# Designing a minibinder against a Pseudoalteromonas hydroxylase domain

The target is an aspartyl/asparaginyl/proline hydroxylase domain-containing protein from Pseudoalteromonas.

Target sequence: MYYKKLHIDNLDEIINQSRFILQESGLLSFDGSNLYYPELPELPLLNAFLSESGLDDAVLGVALNITSPESSMPIHVDTGELNWSLNIPILNCENSQVNFYTTSQRPRSFSLPNGVTYLGFEDEAAMNLADTALCKDAMVINVKHPHNVINNSEKYRVMLLIRLNEEFDIDYFDDCFSYD

Starting binder sequence: GAEELVKKYRNGEITYKDVLKVLSKAFSELGDLLEKNGNDESAPEVQEKKAEIREYYKAAVKLSKERR

A model of the two together, with the target as the first chain:
């Protein structure tokens, strides 16, 4: 399984809270590059949702990803204990997607121009598109599988990432996201 | 306002879930005001709602830390 769409009862309020806090903190300052913020101010409505869903022990952190207009990330796999990412669309996500790929290639270490390293693939053109998740909905994605983000819009895409470890069980989601 | 909300929580009149409902409603109202104003963050009523929300947000974070 590559991803699963989620229903979150108070999603709109969580989005509004996130936008407010990001604006107040100056994190919605767009400089023409892709940006990643590994730590955020407190988000009480999100924290309550995670706690009520029984996810507290699985959460490694809450981060923000900003993707510049008409750009994409290299195909990569995430490293460490991070297994799934719960993604909440914050701003301009409706014309963007996560693609998932299959390959026989082994991942290799690469460097971005800013010095950040990632596990990528030597021959991206040889990789096969396996599935696509549209970023307009809240969802959980398997970040141990080869994937990238594509922003097809002329606007900066802002995504909230709740990083989940191996204690997270995808089948548990149907029970954790029950309403009320 | 926010001072009254804190007092009610500390006196046991409301739960933390009730505090979060007040905050949630305020963020819903902000969303409505932004839509009404074409997502103009500088609109006076948007800025006024944000000022109100800062107080509710501070209260919710403060009470969250007291619960730990």
């Amino acid at each position: 399984m590559y991803y699963k769409k989620l229903h979150i009862d108070n999603l709109d309020e969580i989005i509004n809270q996130s936008r407010f806090i990001l604006q107040e903190s100056g994190l919605l300052s767009f400089d023409g590059s892709n940006l990643y913020y590994p730590e955020l101010p407190e988000l009480p409505l999100l924290n309550a949702f995670l706690s009520e869903s029984g996810l507290d022990d699985a959460v490694l952190g809450v981060a923000l990803n900003i993707t510049s207009p008409e750009s994409s990330m290299p195909i990569h796999v995430d490293t460490g204990e991070l297994n799934w990412s719960l993604n909440i669309p914050i701003l301009n996500c409706e014309n963007s997607q996560v693609n998932f790929y299959t390959t026989s290639q082994r991942p290799r270490s690469f460097s971005l121009p800013n010095g950040v390293t990632y596990l990528g693939f030597e021959d991206e053109a040889a990789m096969n598109l396996a599935d696509t998740a549209l970023c307009k909905d809240a969802m959980v994605i398997n970040v141990k599988h080869p994937h990238n983000v594509i922003n097809n819009s002329e606007k900066y895409r802002v995504m909230l990432l709740i990083r989940l470890n191996e204690e997270f069980d995808i089948d548990y989601f149907d029970d954790c996201f029950s309403y009320d | 306002g926010a001072e009254e909300l804190v007092k009610k929580y500390r006196n046991g009149e409301i739960t933390y879930k009730d505090v979060l409902k007040v905050l949630s409603k305020a963020f819903s109202e902000l969303g409505d005001l932004l839509e009404k104003n074409g997502n103009d963050e500088s609109a006076p009523e948007v800025q006024e709602k944000k000022a109100e929300i800062r107080e509710y947000y501070k209260a919710a974070v403060k009470l969250s830390k007291e619960r730990r």

All structures and changes in binding described here are computed predictions, not measurements.

## Trial 1: Y16F

Binder Y16, on helix 2, only grazes target P44. Changing it to phenylalanine is predicted to weaken binding sharply, and no reliable bound model emerges. So slight a contact does not explain the loss, though the hydroxyl might support the binder's own fold.

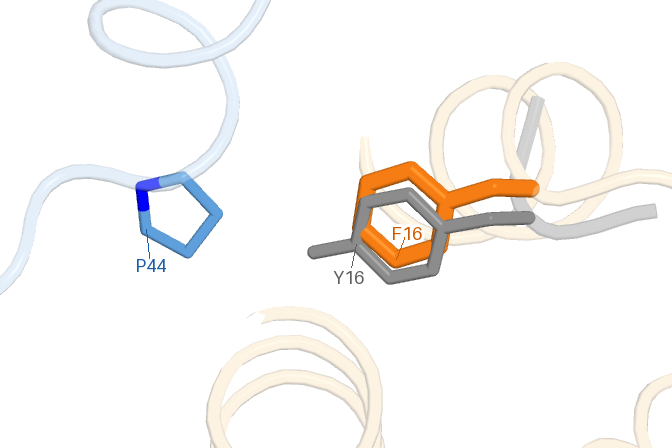
Y16F beside target P44, with the old side chain gray, the new one orange and target residues blue. Each close-up shows one of several predicted models, with close polar atoms joined by dashes; some don't hold up in repeat predictions, and the text doesn't count them.

## Trial 2: F27V

Binder F27, in the middle of helix 2, lies against target N16, Q17, F20 and L45 and makes a backbone hydrogen bond to N16. With valine here, the design ranks far worse and cannot be placed confidently on the target. A short, branched side chain probably cannot span the surface the ring covers.

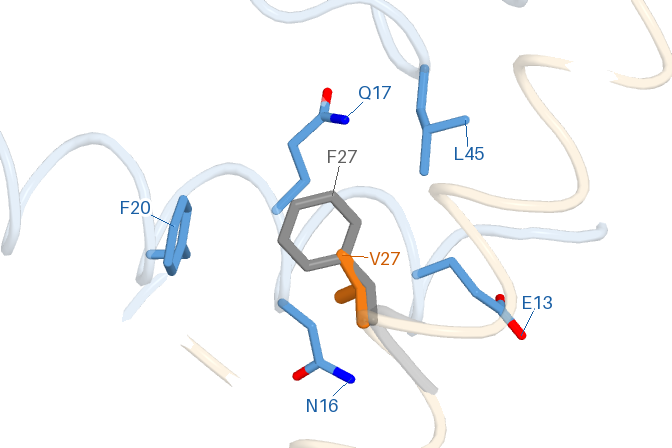
F27V overlaid on the parent pose, with target E13, N16, Q17, F20 and L45.

## Trial 3: L30M + Y57F

On helix 2, binder L30 just brushes target F20. On helix 3, Y57 rests on target I21, E42 and P44 and hydrogen-bonds to the E42 backbone. The double change is expected to reduce affinity greatly, leaving the binding mode uncertain. Removing the tyrosine hydroxyl plausibly costs that hydrogen bond, but the methionine may also contribute.

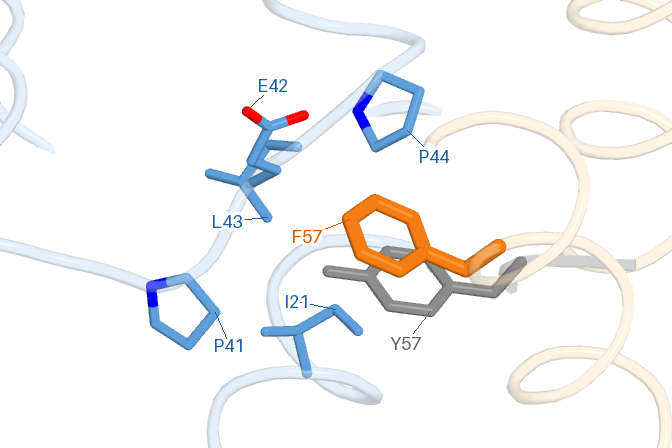
Y57F overlaid on the parent pose, with target I21 and P41 through P44.

## Trial 4: F27D

This change puts aspartate in place of the binder ring that covers target N16, Q17, F20 and L45. The variant is far inferior by the score, with no dependable pose. Besides giving up packing area, it would press a charge against target F20 and L45, where shedding water is likely to be costly.

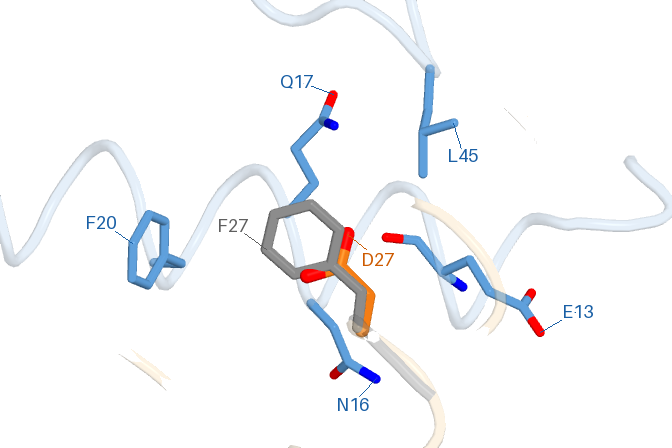
F27D overlaid on the parent pose, with target E13, N16, Q17, F20 and L45.

## Trial 5: L23F + R68H

Binder L23, on helix 2, sits against target P44 and L45, while the terminal R68 forms a salt bridge with target E42. Together the changes are predicted to weaken binding severely, and the model settles on no convincing complex. Phenylalanine may crowd the leucine's site, and a shorter, mostly neutral histidine is a poor substitute in a salt bridge. Either could be responsible.

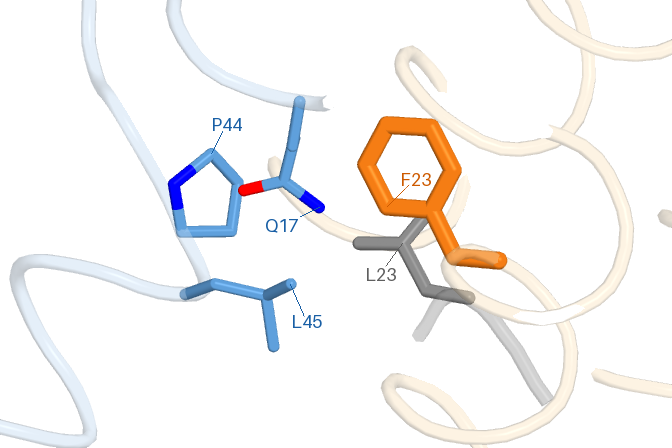
L23F near target Q17, P44 and L45.

## Trial 6: L20N

Binder L20, one turn earlier on helix 2, also contacts target P44 and L45. Asparagine ranks much worse, and its placement on the target is unresolved. The two side chains are similar in size, so the likely problem is polarity: proline and leucine side chains offer an amide no hydrogen-bonding partner.

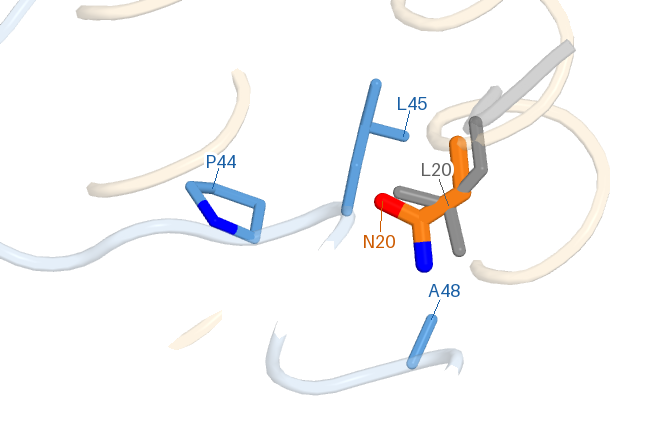
L20N near target P44, L45 and A48.

## Trial 7: E41V

Binder E41, in the loop between helices 2 and 3, makes only glancing contact with target Q23. Valine leaves the expected affinity essentially unchanged, so the parent sequence stays. The new residue is just as peripheral, and a salt bridge appearing between binder K50 and target E24 brings no net gain. In this parent, the loop position seems to contribute little.

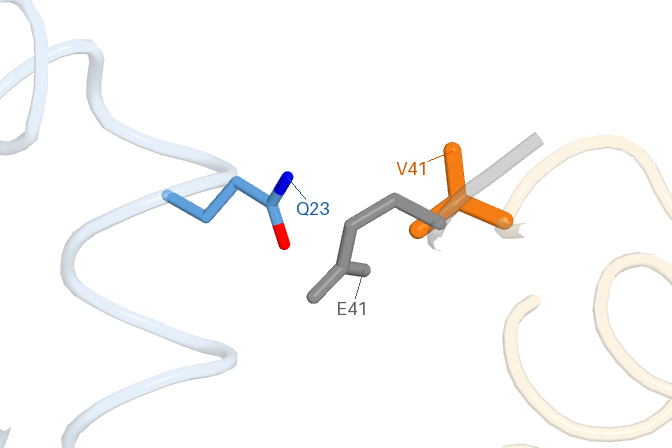
E41V beside target Q23.

## Trial 8: S24F + I53V

Binder S24, on helix 2, touches only target L45, and I53, on helix 3, leans on target F20. The pair ranks about level with the parent sequence and is not kept. F24 reaches target N10 and E13 as well as L45, and V53 still meets F20. Either both changes are nearly neutral, or a gain at one offsets a loss at the other.

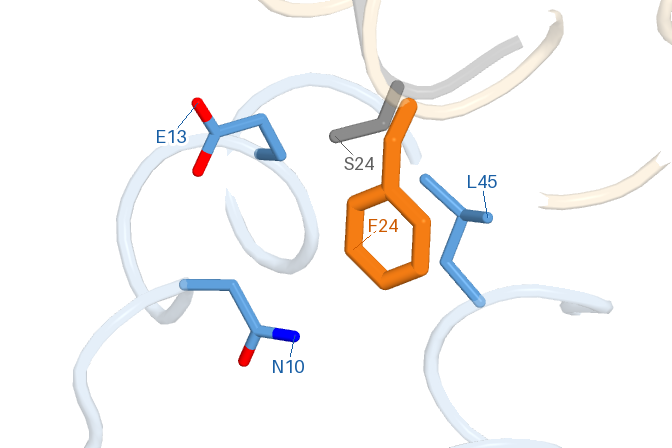
S24F with target N10, E13 and L45.

## Trial 9: L23E

Here glutamate replaces the binder leucine lying on target P44 and L45. A large drop in affinity is expected, and no trustworthy pose is found. As with L20N, the likely cause is a polar group forced onto a nonpolar patch, this time with a full charge.

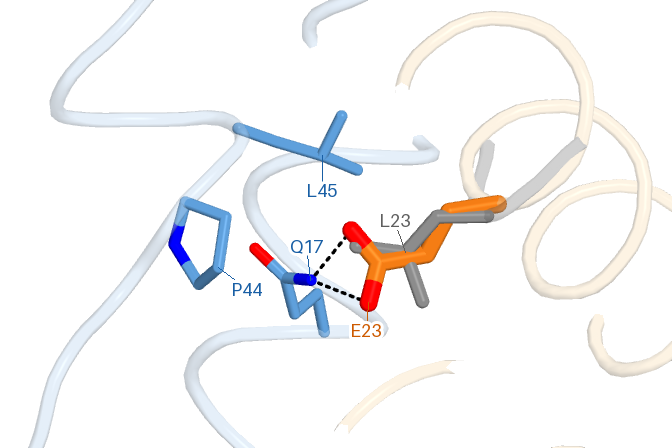
L23E near target Q17, P44 and L45.

## Trial 10: S24K + S64R

Binder S24 has its single contact with target L45, and S64, late in helix 3, skims target E42. By the score, the combination is far inferior. Yet K24 lies along target N10, E13 and L45 and hydrogen-bonds to N10, while R64 forms a salt bridge with E42. Binder R68 loses its own bridge to E42, so one ion pair merely replaces another. Partly burying the lysine may be costly, but the contacts do not account for so large a loss.

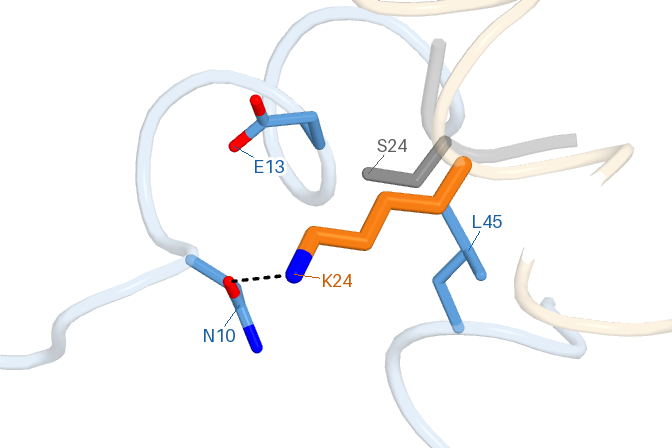
S24K with target N10, E13 and L45.

## Trial 11: K7A

Binder K7, on helix 1, has no persistent contact with the target. Alanine is predicted to leave binding about the same, and the parent sequence is retained. The new residue makes no lasting contact either, as fits a position away from the interface.

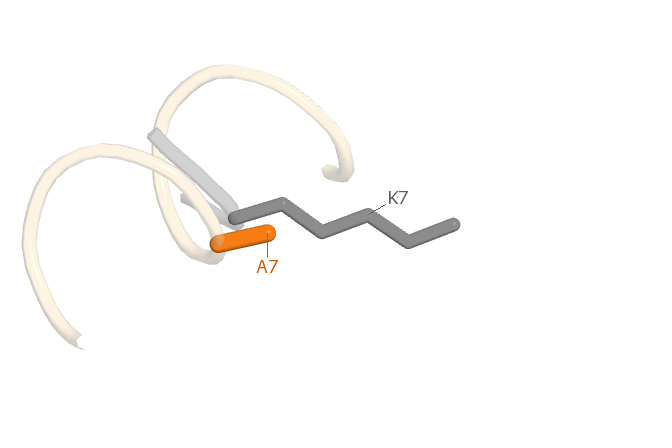
K7A, with no target residue close enough to be drawn.

## Trial 12: S24L

Binder S24, the small polar neighbour of target L45, now becomes leucine. This change is predicted to strengthen binding, and the variant becomes the parent sequence. L24 keeps the L45 contact and extends to target N10 and E13. Phenylalanine and lysine reached the same residues in their paired trials, so reach alone is not enough. Leucine probably adds nonpolar surface of a suitable shape without burying a charge, and it also suits a helix.

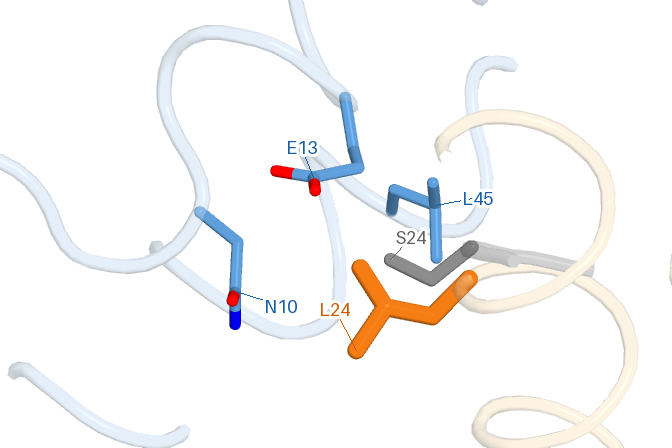
S24L with target N10, E13 and L45.

## Trial 13: L20W + G31H

In the new parent sequence, binder L20 rests on target P44, and G31, further along helix 2, barely meets target N16. Enlarging both gives a design that ranks far worse and has no well-defined bound position. Either ring could hold the helix away from the target, and the trial cannot tell them apart.

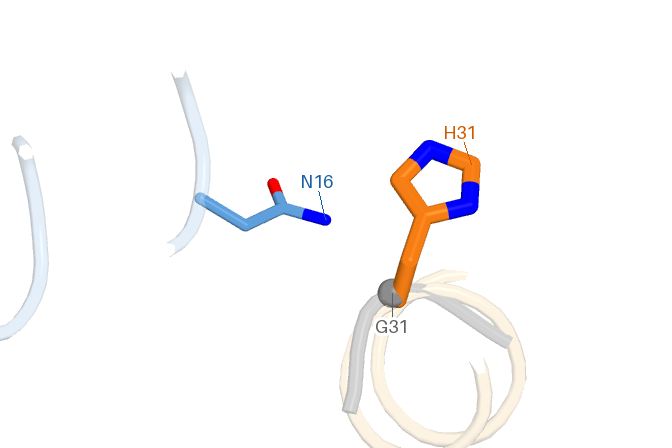
G31H overlaid on the parent pose, beside target N16.

## Trial 14: L24H

Binder L24 fills the space by target N10, E13 and L45. Histidine is expected to reduce affinity drastically, with no credible complex predicted. Since phenylalanine was tolerated alongside I53V, ring size alone is an unlikely explanation. More probably the polar imidazole is poorly satisfied next to target L45, a cost that the small serine could largely avoid.

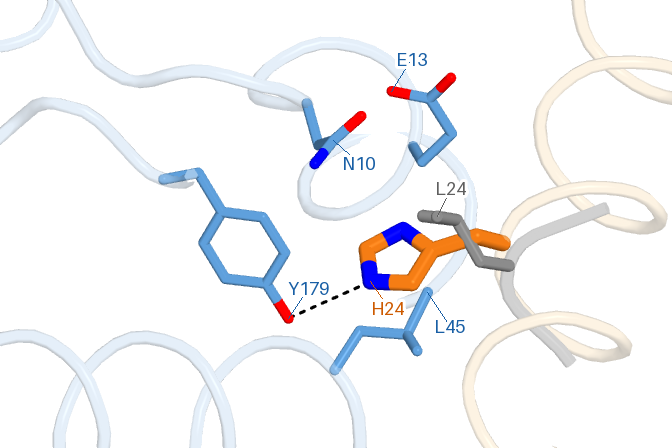
L24H with target N10, E13, L45 and Y179.

## Trial 15: L34F + K50F

Binder L34, toward the end of helix 2, makes no steady target contact, while K50, on helix 3, lies against target F20. The double change is far superior by the score and is carried forward as the parent sequence.

F34 now meets target N16 and R19, and F50 covers target F20 and Q23. Other binder residues join in: L30 contacts target N16, N39 hydrogen-bonds to R19, and E41 forms a salt bridge with R19. The rings plausibly extend the packing along the target helix and seat the binder loop against R19, though neither can be credited alone.

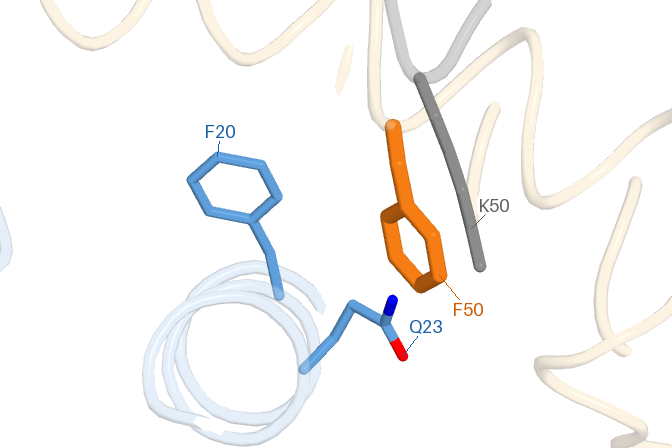
K50F with target F20 and Q23.

## Trial 16: E41N + F50K

Binder E41 now pairs with target R19 and touches target L28, while F50 lies on target F20 and Q23. Neutralizing the first and restoring lysine at the second is predicted to weaken binding greatly. N41 only grazes Q23, and K50 keeps just F20. Binder L30 and F34 also lose their contacts with target N16, and F34 loses R19.

Keeping F34 is therefore not enough to hold this edge, which suggests that its contacts depend on F50, E41 or both. The indifference of position 41 in trial 7 may not carry over, since it had no salt bridge then.

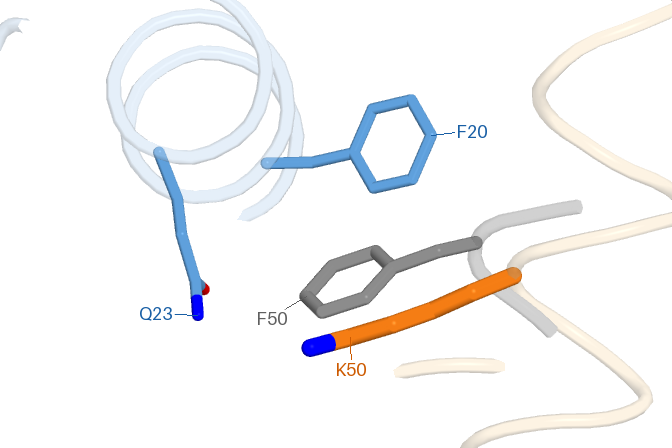
F50K with target F20 and Q23.

## Trial 17: F27T

In this parent sequence, binder F27 spans target E13, N16, Q17, F20 and L45 and retains its backbone hydrogen bond to N16. Threonine ranks far worse, and the pose becomes unreliable. Like valine, it is probably too short to fill the site, and the added contacts elsewhere do not compensate.

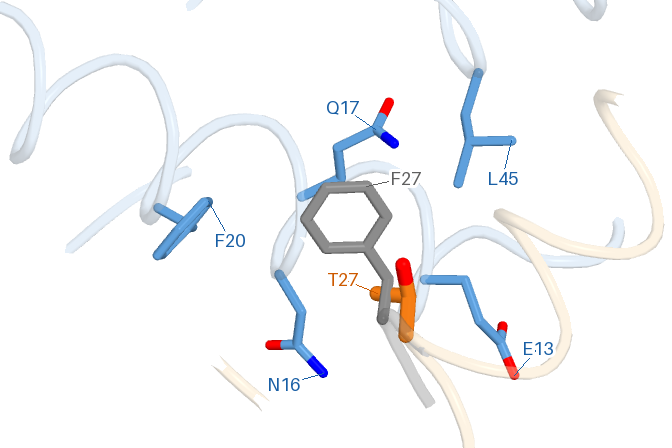
F27T with target E13, N16, Q17, F20 and L45.

## Trial 18: F27W

Tryptophan replaces the same binder phenylalanine, amid target E13, N16, Q17, F20 and L45. Affinity is expected to fall steeply, and no secure pose is obtained. The indole is presumably too bulky. Taken with valine, aspartate and threonine, this suggests a site closely matched to a phenyl ring.

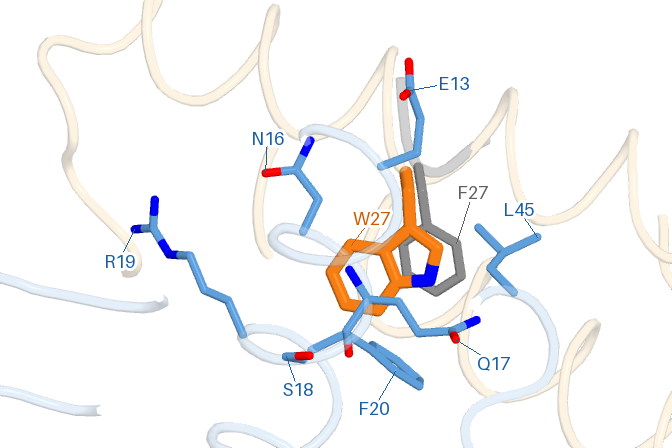
F27W overlaid on the parent pose, with target E13, N16 through F20, and L45.

## What this target wants from a binder

The best design comes from trial 15 and carries S24L + L34F + K50F. It ranks far better than the starting binder, and its interface is predicted with confidence.

Final binder sequence: GAEELVKKYRNGEITYKDVLKVLLKAFSELGDLFEKNGNDESAPEVQEKFAEIREYYKAAVKLSKERR

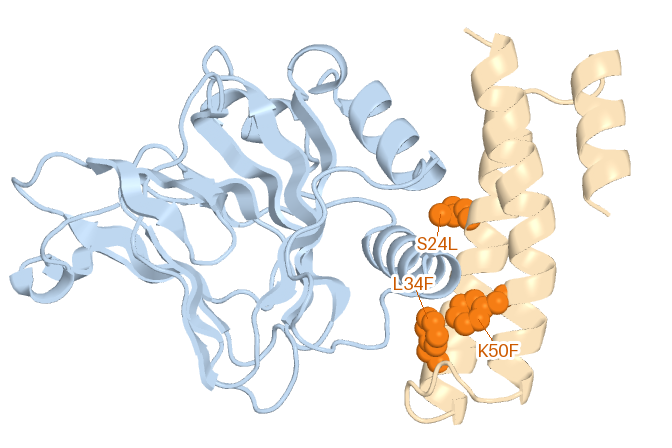
The final complex, with the target pale blue, the binder pale orange and the side chains that differ from the start as orange spheres.

The predictions favor a closely fitted nonpolar core over target F20, P44 and L45. Binder F27 is its centre and accepts none of the smaller, charged or larger replacements tried. Leucines suit binder positions 20 and 23, by target P44, and position 24, by target N10, E13 and L45.

Toward target N16, R19, F20 and Q23, the predictions favor phenylalanines at binder positions 34 and 50 together, with N39 and E41 as polar partners for target R19. On helix 3, binder I53 and R54 flank target F20, R54 pairs with target E24, and Y57 and V61 cover target E42 and P44. The Y57 hydroxyl looks worth keeping, although it was never removed alone. So does that of binder Y16, for reasons the contacts leave unexplained.

The predictions disfavor new polar or charged groups against target P44 and L45, and, less certainly because the changes came in pairs, bulky rings at binder positions 20, 23 and 31. They also give little reason to add a hydrogen bond or salt bridge for its own sake: the gains here come with nonpolar side chains that extend the packed surface while leaving its core intact.